# Binding the Fpg catalytic domain with a helical minibinder

A glutamine on a loop of the target is the landmark of this site, where two binder helices and the loop between them all make contact. Beside it runs a strand bearing exposed leucines, with arginines around the edges. The target is a formamidopyrimidine-DNA glycosylase (Fpg) catalytic domain-containing protein from Streptosporangiaceae, and the binder has 63 residues. All structures here are modeled, so every effect on binding is a prediction.

Target sequence: MPEGHLVHRYADEQHEALAGRVVRATSPQGRFDAGPYDGRVVEGVEALGKHLLYWVEDAPPIHVHLGMQGLFLRYDDPAAGPRKGTRLRPATGDAAFDLIAPARCEPMDERAMAALRAATGPDPLRRDGDRGEAVRRLLATRVPVGATYACPADQHLQAI

Starting binder: QSYLAQLREIFERYRNYFEYYAYYDPDFEVDEDFLEFLEDMYDEMEGTDFGEEFRDFIRRFLQ

The predicted pose of the binder on its target:
């Protein structure tokens, strides 16, 4: 099960690759409506606890929760992949990230954002003031979401 | 990070987790998308140095 620090690593990696860039956004398996995001600028990719948020111009943020079995595969050549079982694939000319088997992948609305804020609070694993500032701005300005999530940390499985 | 290195990291992250929960949690379910990923990996890892351990792990879930 992905720990919060793994989710932060995914967010850092994808922020570095995607932020400020126009992306191709697809859902190869068809289980996410990527159309509203395709051809738009990703403004940032952030972790909030075990949640991953894609901030996209002129579109609702995308909320991802990996759950017990969710993962990303990175392709440094976007012509590689996608896997047909991929839920969401944001890609530039330099990289693509295939999201596989997430527990949640959905647009954020007002209710889901409020639920996320209430359940996560400040993330003790963040090491970066820009990310903390982004969360504070989010909580101060708007954009609730309707997602429900579970928050167990299961530390005994991460000995490896 | 090479693609194979990513696959090894994923295998190590989830191997001990799944073995533990499959043993101790009778309600444990493997997500269908994750099973499809494992089936793809099973085919891709044939003949690689770490791949036989990985394929042995996957085989328990492809029943």
């Amino acid at each position: 099960m992905p720990e919060g620090h793994l989710v932060h690593r995914y967010a850092d990696e994808q922020h570095e690759a995607l932020a400020g860039r126009v992306v191709r956004a697809t859902s190869p398996q068809g289980r996410f409506d990527a159309g509203p995001y395709d051809g738009r600028v990703v403004e940032g990719v952030e972790a909030l606890g075990k949640h991953l948020l894609y901030w996209v111009e002129d579109a609702p943020p995308i909320h991802v929760h990996l759950g017990m079995q969710g993962l990303f595969l990175r392709y440094d050549d976007p012509a590689a992949g996608p896997r047909k079982g991929t839920r969401l694939r944001p890609a530039t000319g330099d990289a693509a990230f295939d999201l596989i088997a997430p527990a949640r992948c959905e647009p954020m609305d007002e209710r889901a954002m409020a639920a996320l804020r209430a359940a996560t609070g400040p993330d003790p694993l963040r090491r970066d003031g820009d990310r903390g500032e982004a969360v504070r701005r989010l909580l101060a300005t708007r954009v609730p979401v309707g997602a429900t999530y579970a928050c167990p940390a299961d530390q005994h499985l991460q000995a490896i | 990070q090479s693609y194979l290195a990513q696959l090894r990291e994923i295998f190590e992250r989830y191997r001990n987790y799944f073995e533990y929960y499959a043993y101790y949690d009778p309600d444990f379910e493997v997500d269908e998308d994750f099973l499809e990923f494992l089936e793809d990996m099973y085919d891709e890892m044939e003949g690689t140095d770490f791949g036989e351990e990985f394929r042995d792990f996957i085989r328990r879930f492809l029943q």

Each round applies one or more swaps to the incumbent, the best design so far.

## The leucine strand and its flanks

Under Y3F and Q6Y, the helix 1 swaps of round 1, predicted binding is far worse. Binder Tyr3 rests on target Tyr75 and hydrogen-bonds to Arg83, whereas Phe3 finds no lasting partner. Binder Gln6 bonds to the backbone of target Arg74, and the bulkier Tyr6 shifts to the Phe72 backbone and Leu73. Either change could be responsible, and both are dropped.

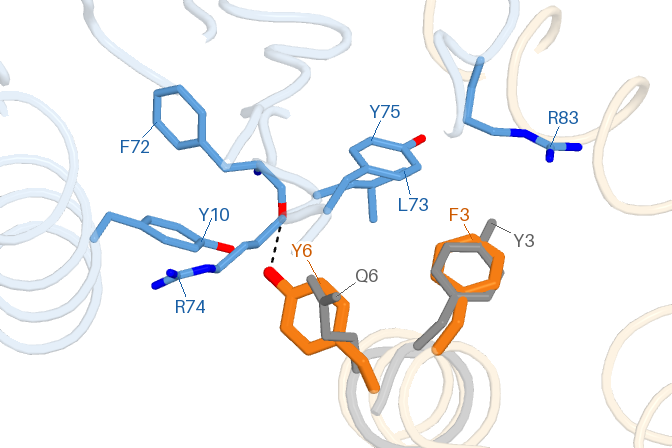
Q6Y and Y3F near target Phe72, Arg74, Tyr75 and Arg83, with old side chains gray, new ones orange and target residues blue. Here and below, any dashes link polar atoms that lie close in one sampled model; only those that persist from model to model count as bonds in the text.

If the binder is given Y17L, Y21W and D40H in round 2, it will likely bind no differently. Binder Leu17 gives up the tyrosine's packing on target Met68 and Leu157, while Trp21 trades a hydrogen bond to target Asp154 for contact with Met1, Met68 and Gln69. Binder His40 meets target Arg83 through a hydrogen bond instead of a salt bridge. Gains and losses may cancel, and the incumbent stays.

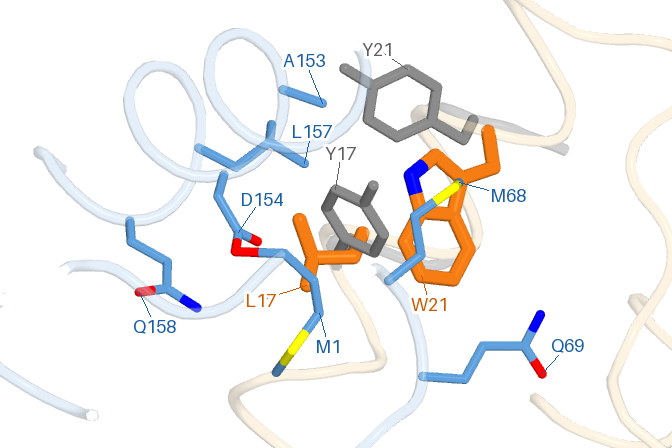
Y21W and Y17L beside target Met1, Met68, Gln69, Asp154 and Leu157.

Against the incumbent, round 3's N16S, E36S and F37S are predicted to leave a poorer binder. Binder Phe37 lies across target Leu71, Leu73, Arg83 and Ile100, but serine reaches only Ile100. Binder Asn16 and Glu36 have little contact to lose, so reduced hydrophobic cover is the likeliest cause, though it is not isolated. None is kept.

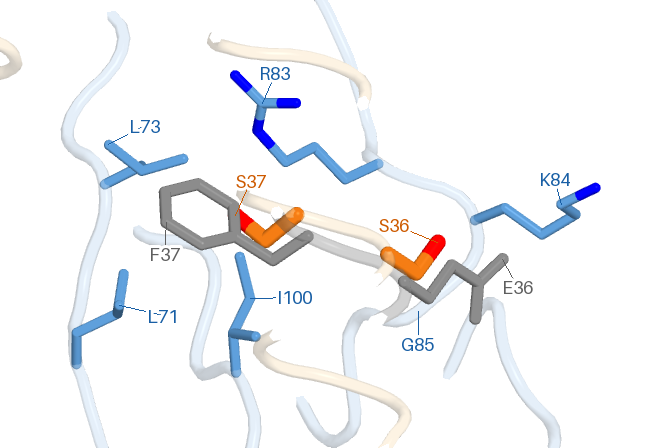
F37S and E36S facing target Leu71, Leu73, Arg83 and Ile100.

In round 4, I10V is likely a wash. Binder Ile10 sits against target Leu71, which the smaller valine only grazes. The extra carbon seems to matter little, and Ile10 stays.

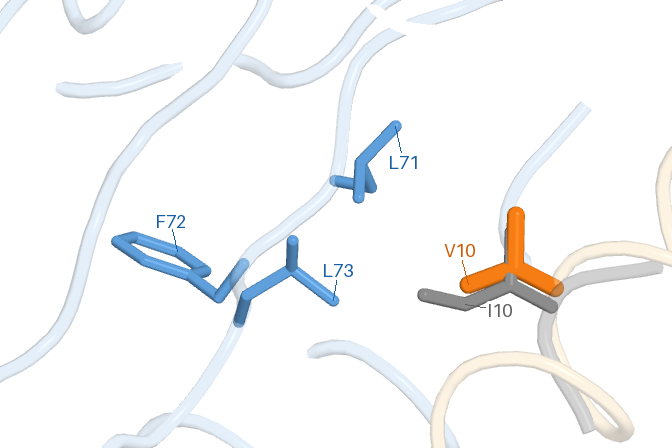
I10V next to target Leu71, Phe72 and Leu73.

The Y14G form of the binder, in round 5, is predicted to grip the target about as tightly. Glycine loses the ring's packing on target Pro2 and Gln69 and its hydrogen bond to the Gly70 backbone. The contacts do not explain why this costs so little. The incumbent keeps Tyr14.

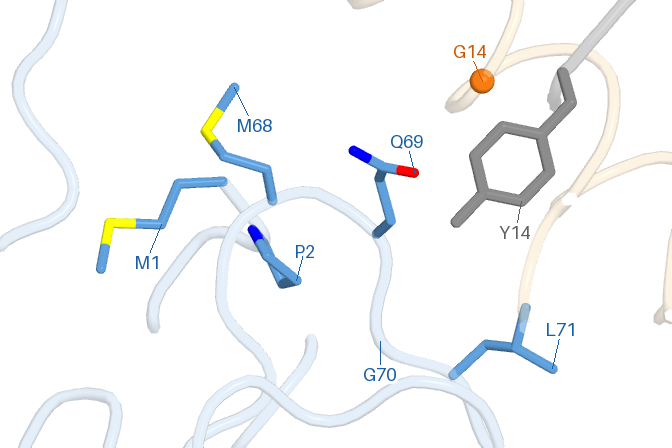
Y14G beside target Pro2, Gln69 and Gly70.

## Helix 2 and the arginine edge

Round 6 makes mutant F34L, and predicted binding is enhanced. In helix 2, binder Phe34 touches target Gln69, Leu71 and Ala101, while leucine keeps only Gln69. Helix 1 adjusts too: binder Leu7 reaches target Leu73, and binder Tyr14 moves its hydrogen bond to the Gln69 backbone. Binder Arg13 takes over the target's Gly70 backbone and no longer sits near the like-charged target Arg9. A smaller side chain may let both helices settle better. F34L joins the incumbent.

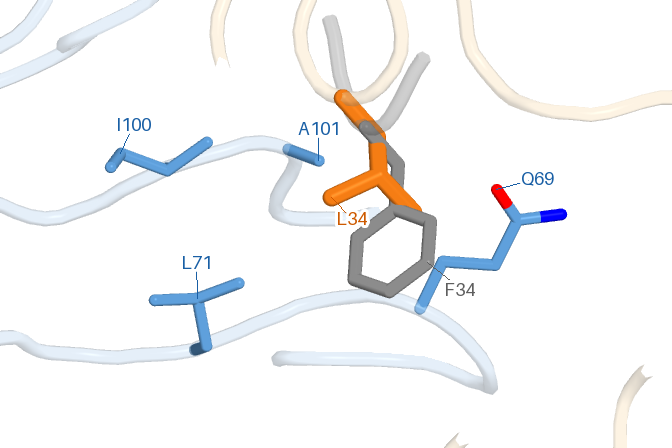
F34L among target Gln69, Leu71, Ile100 and Ala101.

Under D40E in round 7, computed binding is essentially unaffected. The longer acid keeps the salt bridge to target Arg83 but loses its hold on Lys84, and helix 1 loses packing on target Leu73. A restored bond from binder Tyr3 to Arg83 may compensate. Asp40 stays.

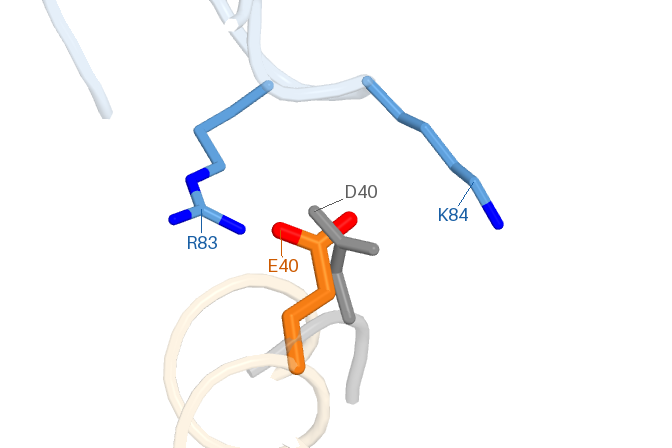
D40E beside target Arg83 and Lys84.

Given S2W, R13L and D31I in round 8, the binder will likely bind far worse. The variant has no reliable placement on the target, so only the old contacts offer clues. Leucine cannot make binder Arg13's side-chain bond to the target Gly70 backbone, and a branched isoleucine might disturb the loop where binder Asp31's backbone bonds to target Gln69. Binder Ser2 merely brushes target Arg74. The set is discarded.

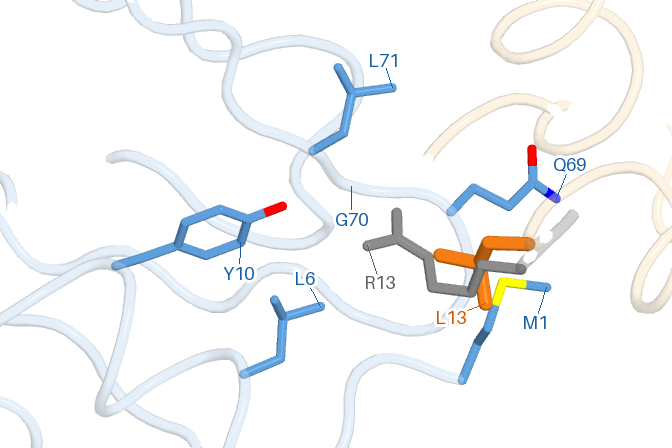
R13L, laid onto the earlier design's pose, near target Leu6, Tyr10 and Gly70.

Against the incumbent, Q6L, Y14L and D33N in round 9 are predicted to leave a much poorer binder, again without a trustworthy pose. Binder Asp33 pairs with target Arg31 and Arg87, and neutral asparagine cannot form those salt bridges. The leucines also remove polar groups where binder Gln6 and Tyr14 bond to the target backbone. The causes cannot be separated, and the incumbent stands.

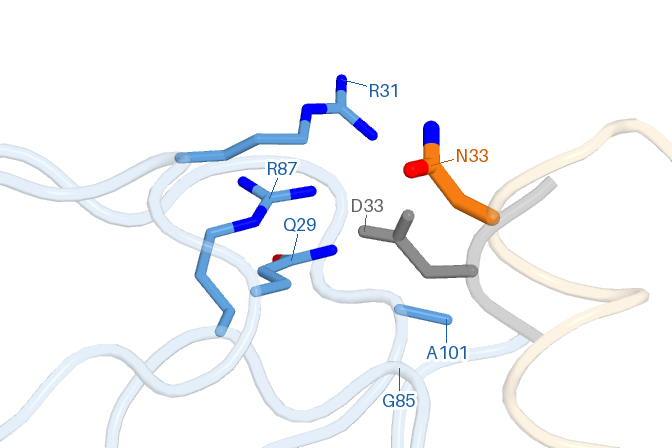
D33N, laid onto the earlier design's pose, near target Gln29, Arg31 and Arg87.

F37M, in round 10, is likely a setback. Methionine reaches the same target residues as the ring (Leu71, Leu73, Arg83 and Ile100), although binder Tyr3 and Leu7 come off Leu73. Together with the serine in round 3, this suggests that the patch prefers a broad, rigid hydrophobic face. Phe37 stays.

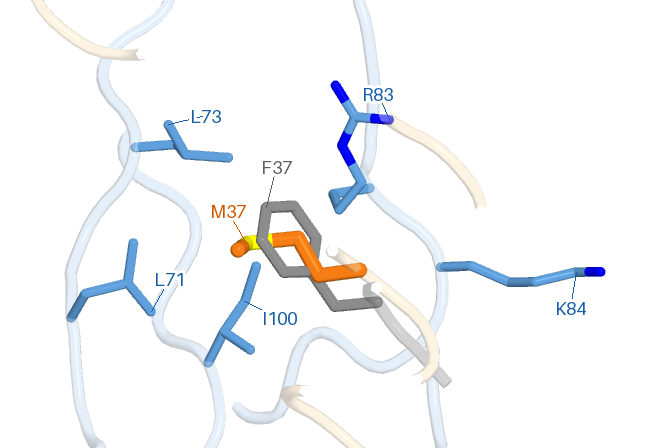
F37M against target Leu71, Leu73, Arg83 and Ile100.

The D33E form, in round 11, is expected to grip less tightly. Glutamate still bonds to target Gln29 and pairs with Arg31 and Arg87. Nearby, however, binder Asp31 leaves target Ala101, and binder Glu36 and Asp40 each lose an interaction with target Lys84. The extra length may push this end of helix 2 outward, so charge alone seems insufficient. Asp33 is retained.

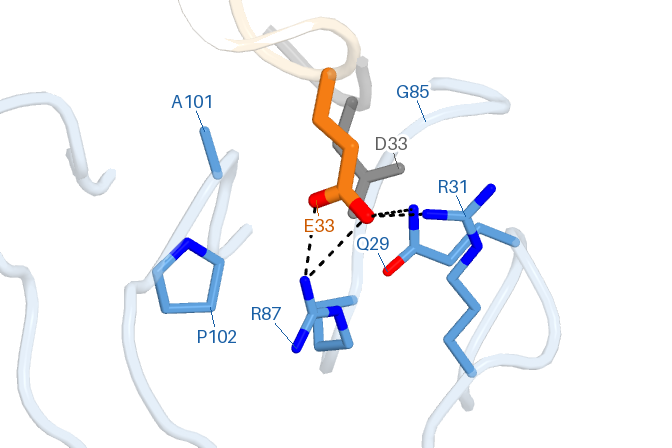
D33E with target Gln29, Arg31, Arg87 and Ala101.

Round 12 makes the double mutant D40Q and M41I, with predicted binding enhanced. Binder Gln40 gives up the salt bridge to target Arg83 but lies against it and keeps the bond to the Lys84 backbone. Binder Ile41 has less contact with Arg83 than methionine does, while binder Tyr3 now both packs against that arginine and hydrogen-bonds to it. The pair may make room for this arrangement, though neither swap is tested alone. Both carry forward.

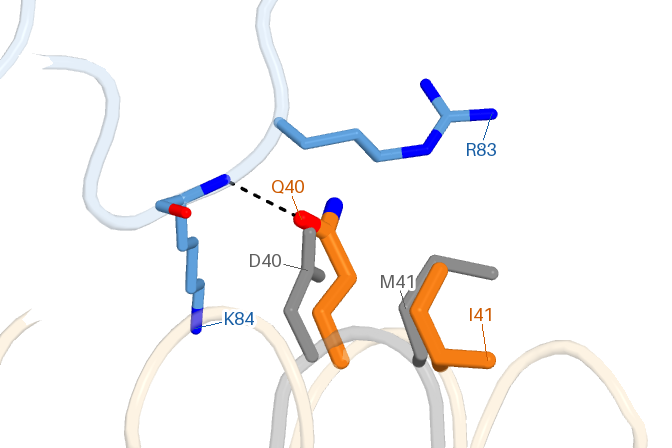
D40Q and M41I beside target Arg83 and Lys84.

## Helix 1 and the target's Gln69 loop

Under R13A and D31S in round 13, modeled binding is worse. Binder Ala13 cannot bond to the target Gly70 backbone as arginine does. Binder Ser31 keeps the backbone bond to target Gln69 and bonds to it further, but leaves Ala101. Round 8 alters these positions too, which suggests that at least one matters without showing which. Neither swap is kept.

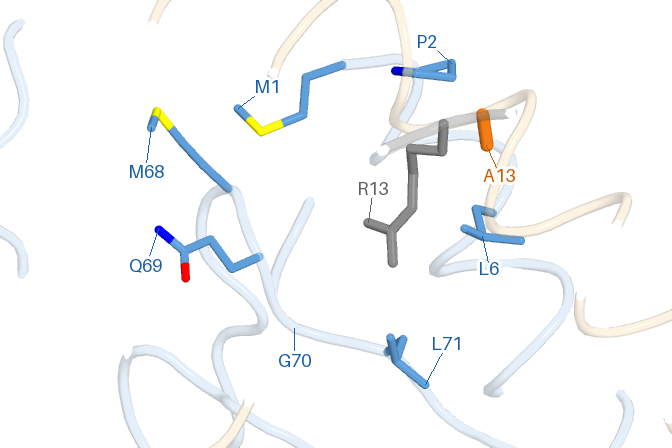
R13A near target Met1, Leu6 and Gly70.

If the binder takes L7Q, Y14R and E36Y in round 14, it will likely bind far worse. No dependable pose emerges. In the incumbent, Tyr14 lies on target Gln69 and Leu71, Glu36 on target Lys84, and Leu7 just reaches target Leu73. A more positive binder may suit this arginine-rich site poorly, or glutamine may weaken the binder's own packing, but both ideas are conjecture. The incumbent holds.

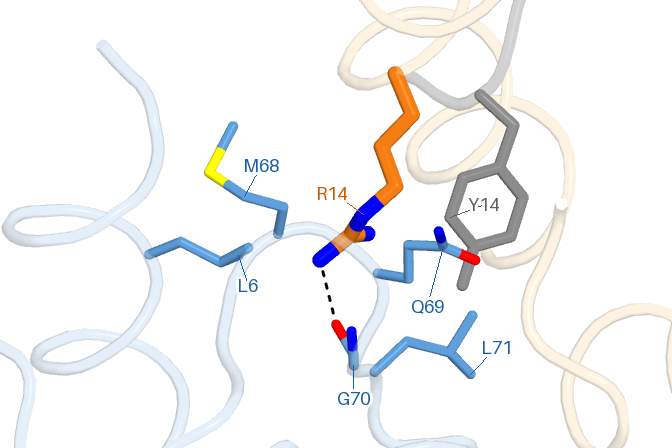
Y14R near target Leu6, Gln69, Gly70 and Leu71.

Against the incumbent, round 15's Y21W is predicted to leave binding about unchanged. The larger ring keeps target Met68 and adds Cys151, while binder Tyr20 picks up target Ala153. As in round 2, more aromatic surface at this end of helix 1 brings no evident benefit, and Tyr21 stays.

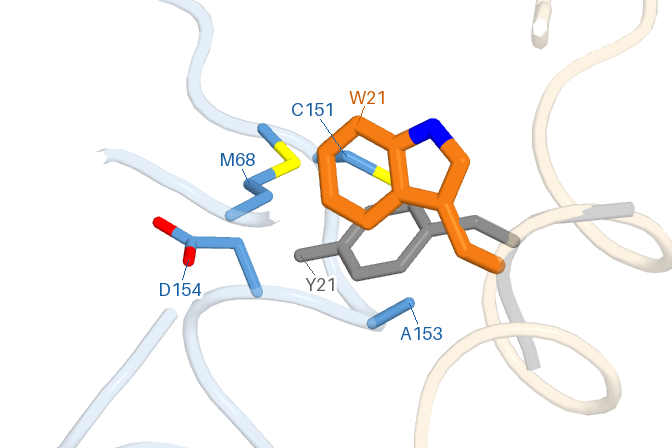
Y21W, with the old binder laid onto the new pose, near target Met68, Cys151 and Ala153.

In round 16, the combination of Y14H, Q40D and Y42Q is likely an improvement. Binder His14 does the tyrosine's job with a smaller ring, bonding to the target Gln69 backbone and resting on Gln69 and Leu71. The binder's restored Asp40 only skims target Arg83, but its Glu36 gains a salt bridge with target Lys84. Binder position 42 has no stable target contact before or after. The contacts do not single out a cause, and all three swaps enter the incumbent.

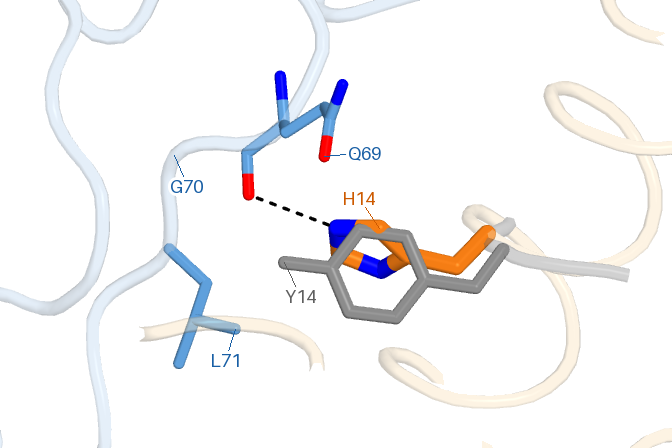
Y14H against target Gln69, Gly70 and Leu71.

The H14F and Y17Q form, in round 17, is predicted to grip about as tightly. Binder Phe14 keeps the packing on target Gln69 and Leu71 without the hydrogen bond. Binder Gln17 loses the tyrosine's contact with Gln69 but bonds to the target Met68 backbone, as binder Arg13 now does too. The new bonds may offset the losses, and the incumbent stays.

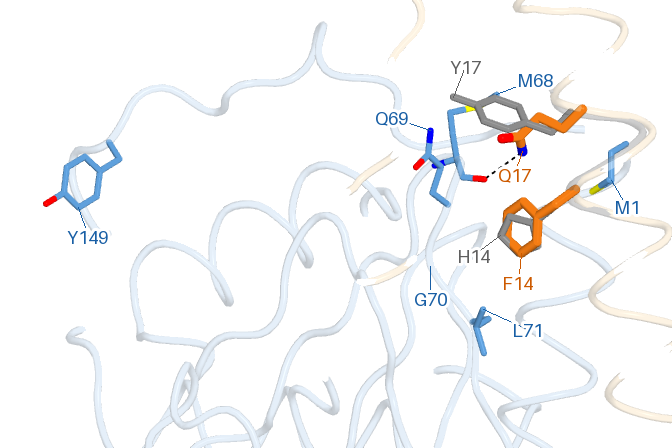
Y17Q and H14F along target Met68, Gln69, Gly70 and Leu71.

## The whole interface

The best design comes from round 16 and is predicted to bind far better than the start. It carries Y14H, F34L, M41I and Y42Q, with position 40 back at aspartate.

Final binder: QSYLAQLREIFERHRNYFEYYAYYDPDFEVDEDLLEFLEDIQDEMEGTDFGEEFRDFIRRFLQ

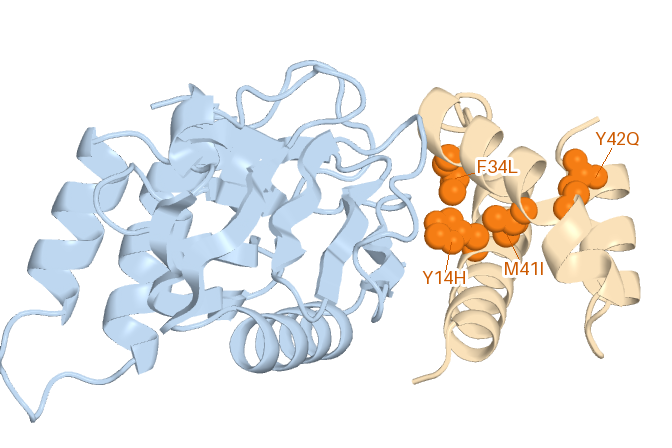
The final complex, with the target pale blue, the binder pale orange and side chains that differ from the start as orange spheres.

The predictions are clearest on binder helix 2. They favor an aromatic ring at position 37 over target Leu71, Leu73 and Ile100, a short acid at 33 by target Gln29 and Arg87, and leucine rather than phenylalanine at 34 beside target Gln69.

Evidence from combined swaps is less certain, but it favors keeping hydrogen-bonding side chains on helix 1: binder Tyr3 toward target Arg83, and binder Gln6 and Arg13 toward the target backbone at Arg74 and Gly70. It also supports keeping Asp31 in the binder loop that meets Gln69. Binder positions 10, 17, 21 and 40 tolerate the alternatives tried. Position 14 accepts glycine, histidine or phenylalanine in the settings tested, while leucine and arginine there appear only in combinations that fare badly.

The predictions argue against a small or flexible side chain at binder position 37, against lengthening or possibly neutralizing the acid at 33, and against removing several of the binder's polar anchors at once.